User: What is the target, and where does the binder sit?

Expert: It is a lipoprotein from Neglectibacter timonensis, possibly just one domain. The site is mostly loops, bordered by strands. No assay stands behind this; structures and binding effects are all modelled.

User: Here is the target: MMKKSYFSLFLLTAALLLTGCAADKSAGPELRTYAYTASEEPVKPTLQFQEDGQFQFSYSVLSSQILCGAYEVQDDSLLLKAEGDSGIYVFRLNGEFLTFDAKASPKLPGFASIPDGAVFR

And the starting 64-residue minibinder: NLLKELEKTKERFSREIDDPEFKKVLEYILKKVKEYGPKFFEGYDPELSMRNAYSLYLIQKALQ

The two are predicted to dock like this:
């Protein structure tokens, strides 16, 4: 739309120039490592997010596998689309932390002690 | 034999990485694989697993 286009053009240009400052975008996770700190394992489960829209999810130090793939945000749900047809793991976005939705996620191996509602911070 | 391979890999990592806290992580892994039984860990790769464990350990140490 070209009417009042000076605002639209400026906003689009400014948004493109500011894309590197994505940390405070309210819709997605922070680009850092979250940890399930209440875990009893000596190395805690972790969830990492990267600028390219990829994640890494380590559910247990006992696993040979670190789940990787693209993530997507739908409302307050964070969908981790694990590669290799490993399923879609679901977390809830709660501002500063994430909570694991075990009911909406594939079952983890029995040695992985991440209960429903586990807080990753 | 998974337990034999895991023991060998653990001993090698313990010698190559002079970090007592990480040695505890390796001991935990071996202990748990023995507790659950090697059948529970079919397809387990000791080398990959212990490399991943070290990477995750270093990340955790950096966060503290």
């Amino acid at each position: 739309m070209m009417k009042k286009s000076y605002f639209s053009l400026f906003l689009l240009t400014a948004a493109l120039l500011l894309t590197g400052c994505a940390a405070d975008k309210s819709a997605g996770p922070e680009l850092r490592t979250y940890a399930y700190t209440a875990s009893e394992e000596p190395v805690k489960p972790t969830l990492q997010f990267q600028e390219d829209g990829q994640f890494q999810f380590s559910y247990s130090v006992l696993s040979s596998q670190i789940l990787c793939g693209a993530y997507e945000v739908q409302d307050d749900s964070l969908l981790l689309k694990a590669e290799g047809d490993s399923g879609i793991y679901v977390f809830r976005l709660n501002g500063e932390f994430l909570t694991f939705d075990a009911k909406a996620s594939p079952k983890l191996p029995g040695f992985a002690s991440i209960p429903d509602g586990a807080v990753f911070r | 034999n998974l337990l034999k391979e895991l023991e060998k890999t653990k001993e090698r990592f313990s010698r190559e990485i002079d970090d007592p806290e990480f040695k505890k992580v390796l001991e935990y892994i071996l202990k748990k694989v023995k507790e659950y039984g090697p059948k529970f860990f079919e397809g387990y790769d000791p080398e990959l697993s212990m490399r991943n464990a070290y990477s995750l350990y270093l990340i955790q140490k950096a966060l503290q």

How do they meet?

Expert: The binder's second and third helices and their connecting loop face the target's Glu40–Lys44 and Val61–Ile66 stretches and its Phe111.

User: Is binding better after the binder edits Asn52→Met/Gln60→Phe? Both original amides hydrogen-bond to target backbone: Asn52 at Ser64, Gln60 at Pro42 and Lys44.

Expert: No, it is predicted to be worse. Met52 keeps a contact with target Ile66 and Phe60 rests on target Val43 and Lys44, but packing probably cannot replace those hydrogen bonds.

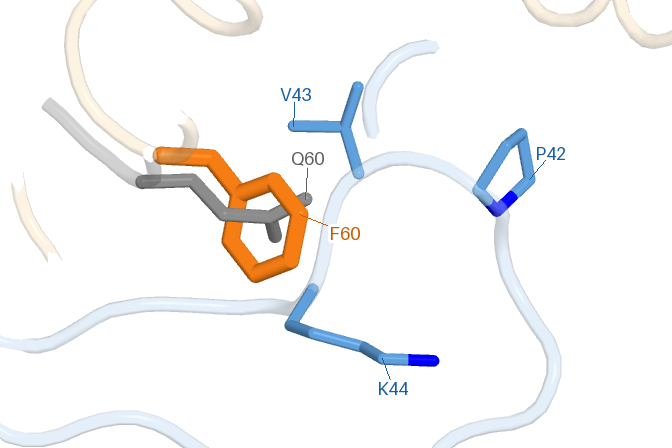
Gln60→Phe beside target Pro42, Val43 and Lys44, with the old side chain gray, the new one orange and target residues blue. Here and below, any dashes link polar atoms that lie close in one sampled model; the description keeps to bonds found in a majority of the models.

User: How would you classify Leu48→Gln? The leucine only grazes target Ser64.

Expert: Predicted binding is essentially unchanged. Gln48 finds no lasting partner, and there was apparently little to lose. The starting design remains the current lead.

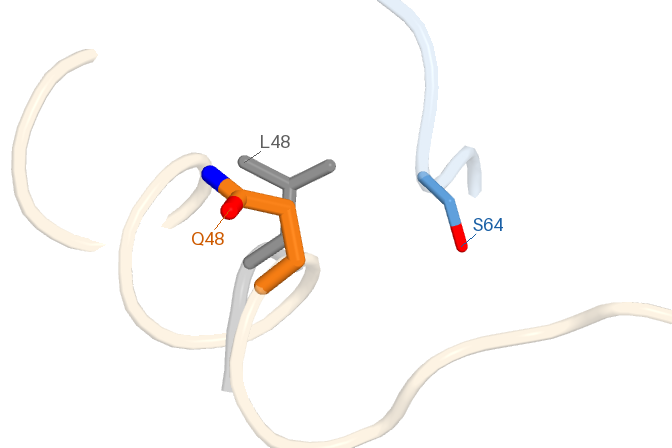
Leu48→Gln near target Ser64.

User: Would Phe41→Ile/Tyr44→Trp/Ala53→Leu/Leu56→Tyr make a stronger or weaker binder? Phe41 meets target Phe111 and Leu56 target Ser58; Tyr44 and Ala53 skim the target's Val61 loop.

Expert: Weaker, by prediction. Tyr56 spreads across the target from Val43 to Ile66, but Ile41 leaves Phe111, the binder shifts, and hydrogen bonds to target Glu41 and Ser64 disappear. The added bulk may displace it.

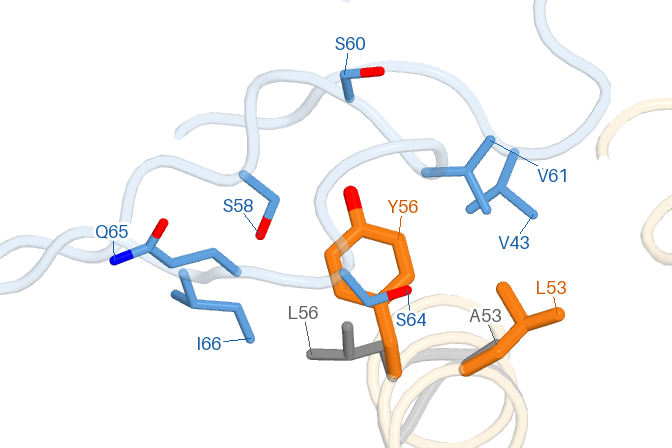
Leu56→Tyr and Ala53→Leu near target Val43, Ser58, Val61 and Ile66, with the old binder superimposed on the new pose.

User: Would Tyr44→Arg/Asp45→Asn mature affinity? Tyr44 brushes target Val61 through Ser64, and Asp45's backbone bonds to Ser64.

Expert: No, predicted affinity erodes sharply. Arg44 bonds to the backbone of target Leu62, but binder residues 45 and 49 lose their bonds to Ser64, likely the costlier change.

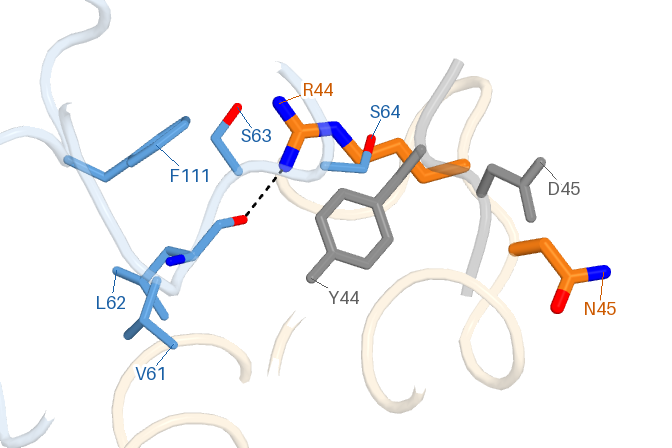
Tyr44→Arg and Asp45→Asn beside target Leu62, Ser63 and Ser64.

User: Would Val25→Leu/Tyr44→Phe compromise the hold? Val25 lies against target Pro42 and Val43, while Tyr44 makes only glancing contacts.

Expert: Yes, the modelled hold loosens. Leu25 also reaches target Val61 and Phe44 meets target Ser63, but binder Tyr28 loses some packing and Ser49 its hydrogen bond. The larger leucine may crowd Tyr28.

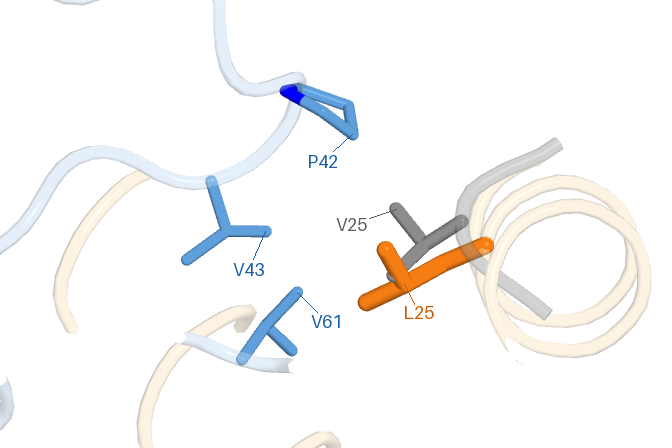
Val25→Leu against target Pro42, Val43 and Val61.

User: Does Phe40→Lys strengthen or weaken the complex? This loop residue leans on target Phe111.

Expert: It strengthens the predicted complex and becomes the current lead. Lys40 hardly reaches Phe111, but binder Phe41 gains target Leu62, and Ser49 gains a bond to the backbone of target Ser64. The benefit seems indirect, perhaps a better-seated loop.

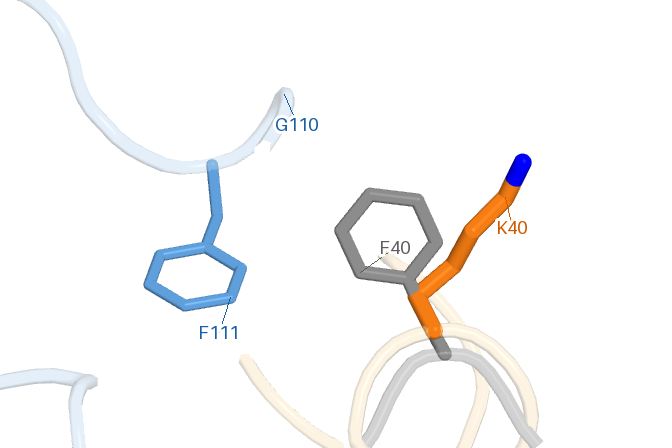
Phe40→Lys near target Gly110 and Phe111.

User: Is binding better after Tyr28→Ile/Tyr36→Glu/Lys40→Asn/Leu56→Asn? Tyr28 bonds to target Glu41 and covers Pro42, Val61 and Leu62. Tyr36 and, faintly, Lys40 meet target Phe111; Leu56 meets target Ser58 and Ile66.

Expert: No, it is predicted to be far worse. Ile28 retains only Pro42, and Glu36 scarcely reaches Phe111. A new salt bridge to Glu41 and an Asn56 bond to Ser58 apparently cannot repay the lost hydrophobic cover.

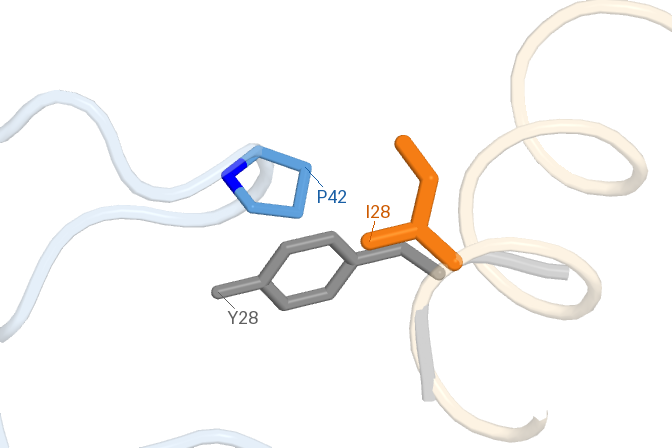
Tyr28→Ile beside target Pro42, with the old binder superimposed on the new pose.

User: How would you classify Tyr28→Trp alone, given tyrosine's packing and its bond to target Glu41?

Expert: Computed binding is about unchanged, so the edit is set aside. Trp28 covers the same target residues without that bond, suggesting a broad ring matters more than the hydroxyl.

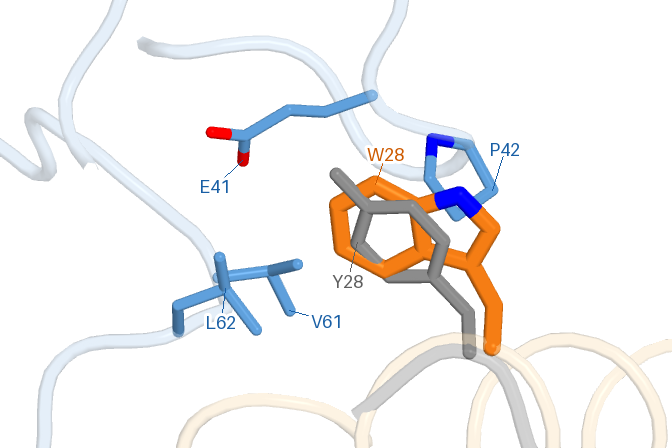
Tyr28→Trp against target Glu41, Pro42, Val61 and Leu62.

User: Stronger or weaker with Lys32→Met? The lysine lies along target Leu62.

Expert: Neither; predicted binding is comparable, and the current lead stays. Methionine keeps that contact, so lysine's hydrocarbon stem probably matters more than its charge.

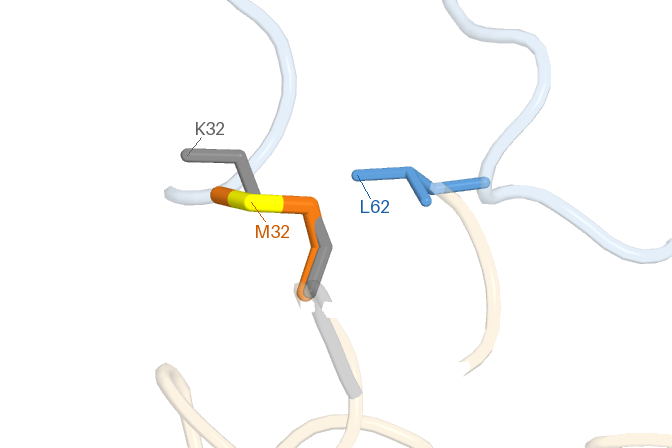
Lys32→Met beside target Leu62.

User: Would Tyr28→Trp/Leu48→Gln/Ser49→Thr/Ile59→Gln mature affinity? Tyr28 covers the target's Pro42–Leu62 patch, Ser49 bonds to target Ser64, and Leu48 and Ile59 graze target Ser64 and Thr33, respectively.

Expert: Yes, predicted affinity improves, making this the current lead. Thr49 keeps serine's bonds and adds packing on target Ser63, while binder Tyr44 now bonds to the backbone of target Leu62. Trp28 and Gln48 were each neutral alone, and Gln59 has no lasting contact, so threonine is a plausible but unproven contributor.

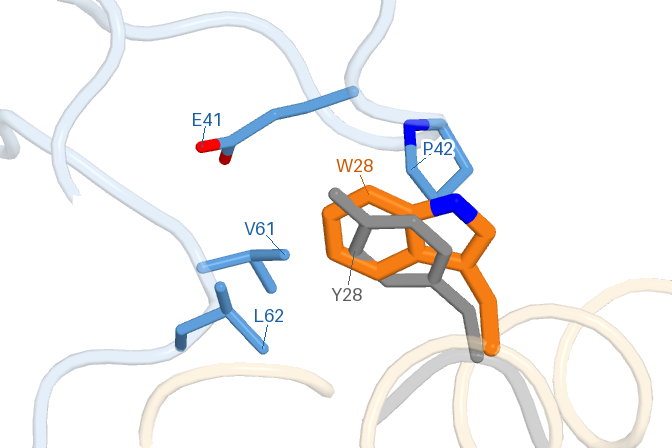
Tyr28→Trp amid target Glu41, Pro42, Val61 and Leu62.

User: Would Ile29→Val/Tyr36→Ala/Gln60→Leu/Leu63→Phe compromise the hold? In order, they touch target Val61 and Leu62, Phe111, the Pro42 and Lys44 backbone, and Thr33.

Expert: Yes, severely in the model. Val29 and Phe63 keep their partners, but Ala36 loses Phe111, Leu60 trades hydrogen bonds for packing, and bonds to target Ser64 break. Those losses probably add up.

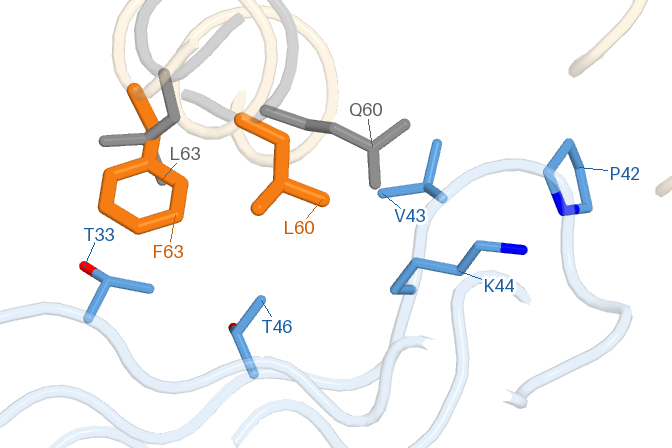
Gln60→Leu and Leu63→Phe near target Thr33, Pro42, Lys44 and Thr46.

User: Does Val25→Met/Lys40→Tyr/Ala53→Val/Tyr57→Glu strengthen or weaken the complex? Val25 and Tyr57 rest on target Val43; Lys40 and Ala53 just brush target Phe111 and Val61, respectively.

Expert: It greatly weakens the predicted complex. Met25 keeps its contacts and Val53 presses on Val61, but Glu57 nearly leaves Val43, and Thr49 loses a bond to target Ser64. Glutamate probably suits this nonpolar patch poorly.

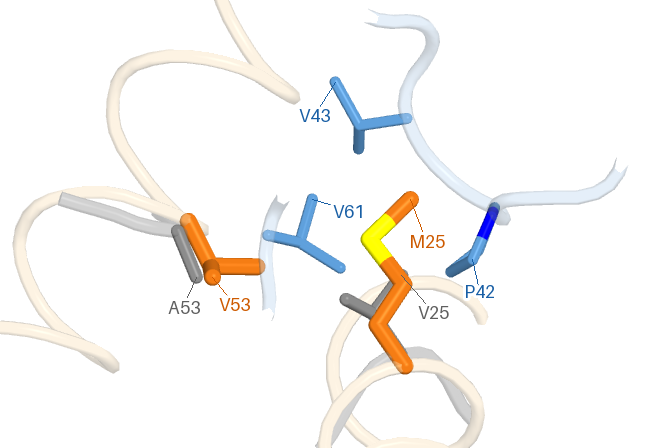
Val25→Met and Ala53→Val beside target Pro42, Val43 and Val61.

User: Is binding better after Ala53→Glu/Tyr57→Glu? Ala53 sits near target Val61, and Tyr57 on target Val43.

Expert: No, it is predicted to be much worse, with no reliable placement of the binder. Burying negative charges against valines is probably costly.

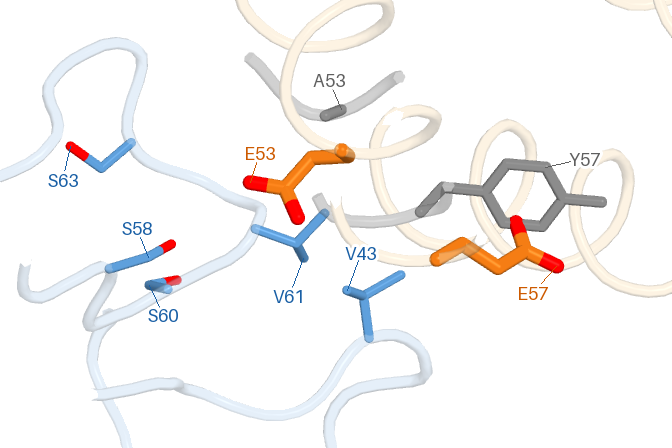
Ala53→Glu and Tyr57→Glu near target Val43, Ser58 and Val61.

User: How would you classify Val25→Ala/Tyr44→Phe/Gln48→His/Ala53→Ile? Val25 touches target Pro42 and Val43, Tyr44 bonds to target Leu62, and Gln48 and Ala53 skim target Ser64 and Val61, respectively.

Expert: Predicted binding decreases. His48 and Ile53 gain packing, but Ala25 loses Val43, Phe44 lacks the bonding hydroxyl, and binder Thr49 and Asn52 lose their bonds to Ser64's backbone. Again, packing seems a poor exchange for those bonds.

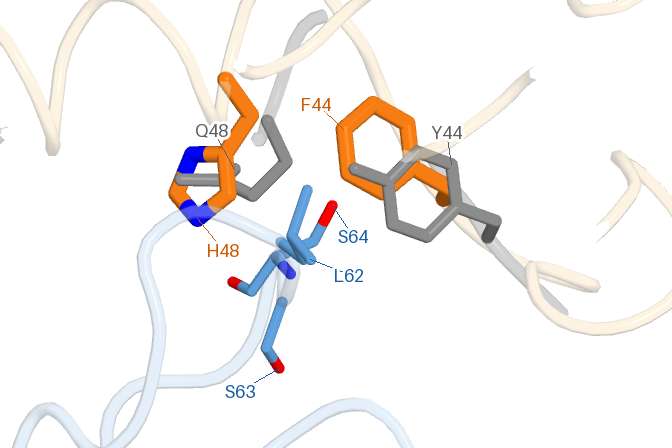
Tyr44→Phe and Gln48→His beside target Leu62, Ser63 and Ser64.

User: Stronger or weaker with Val25→Ala/Trp28→Pro? Both rest on the target's Pro42 loop, and Trp28 also on Val61 and Leu62.

Expert: Far weaker in the prediction, which finds no dependable pose. Proline removes the broad ring and probably disrupts the second helix.

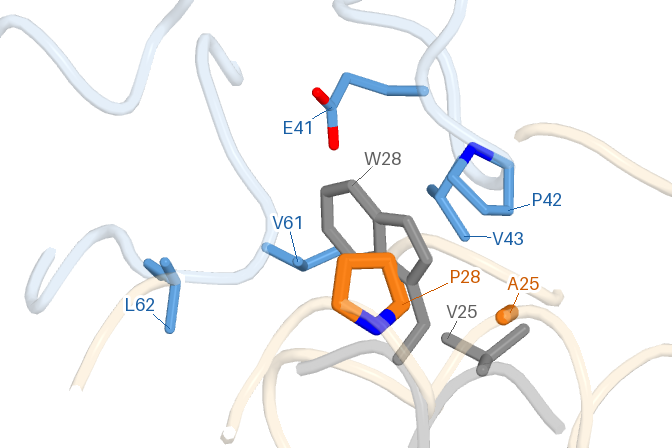
Trp28→Pro and Val25→Ala near target Pro42, Val43, Val61 and Leu62.

User: Would Tyr44→Ser/Leu56→Pro mature affinity? Tyr44 contacts target Leu62 and Ser63; Leu56 contacts target Ser58 and Ile66.

Expert: No, computed affinity falls steeply. Ser44 only brushes target Ser64, Pro56 meets target Val43 instead, and binder Leu63 leaves target Thr33. Serine may be too short, and proline probably distorts the third helix.

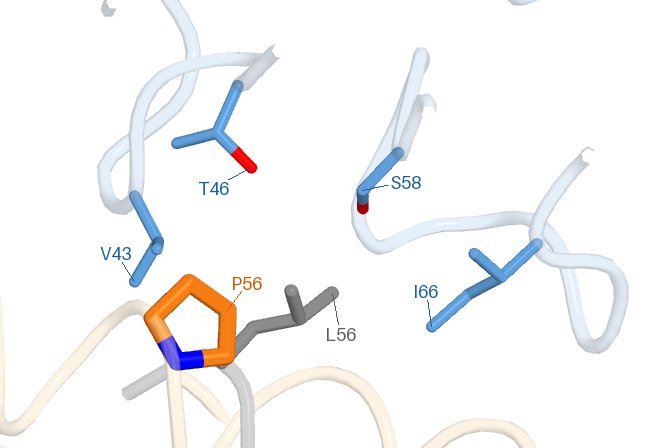
Leu56→Pro near target Val43, Thr46, Ser58 and Ile66.

User: Would Tyr44→Glu/Asp45→Leu compromise the hold? Tyr44 bonds to the backbone of target Leu62, and Asp45's backbone to target Ser64.

Expert: Unlikely; the predicted hold tightens, and this becomes the current lead. Glu44 bonds to target Ser63 and Ser64, including Ser64's backbone, and touches target Phe111. Leu45 keeps the backbone bond, though Thr49 loses its bond to Ser64's side chain. A carboxylate likely suits these hydrogen-bond donors, but neither edit is tested alone.

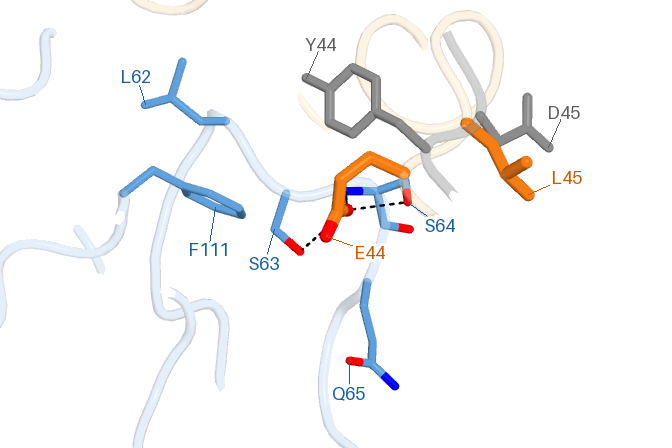
Tyr44→Glu and Asp45→Leu beside target Ser63, Ser64 and Phe111.

User: Which design is best overall?

Expert: That variant, predicted to bind far better than the start, with a confidently modelled interface. It carries Tyr28→Trp/Phe40→Lys/Tyr44→Glu/Asp45→Leu/Leu48→Gln/Ser49→Thr/Ile59→Gln.

Its sequence is: NLLKELEKTKERFSREIDDPEFKKVLEWILKKVKEYGPKKFEGELPEQTMRNAYSLYLQQKALQ

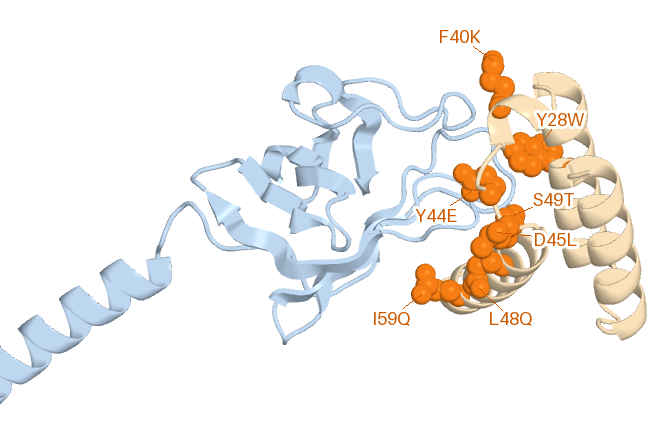
The final complex, with the target pale blue, the binder pale orange and side chains that differ from the start as orange spheres.

User: What does this target want from a binder?

Expert: The predictions favor hydrophobic cover over target Pro42, Val43, Val61 and Leu62: a large aromatic at binder position 28, supported by Val25, Ile29, Tyr57 and a long side chain at 32. Binder Tyr36 and Phe41 cover target Phe111, with lysine preferred to phenylalanine at 40, and Leu56 covers target Ser58 and Ile66.

They also favor hydrogen bonds to the loops: binder Glu44, Thr49, Asn52 and the backbone at 45 around target Ser64, and Gln60 at the backbone of target Pro42 and Lys44.

Variants fare worse in the model when they enlarge Ala53, put glutamate at 57, make 52 or 60 nonpolar, or place proline in a helix, though all these come from combined edits, so individual blame is uncertain.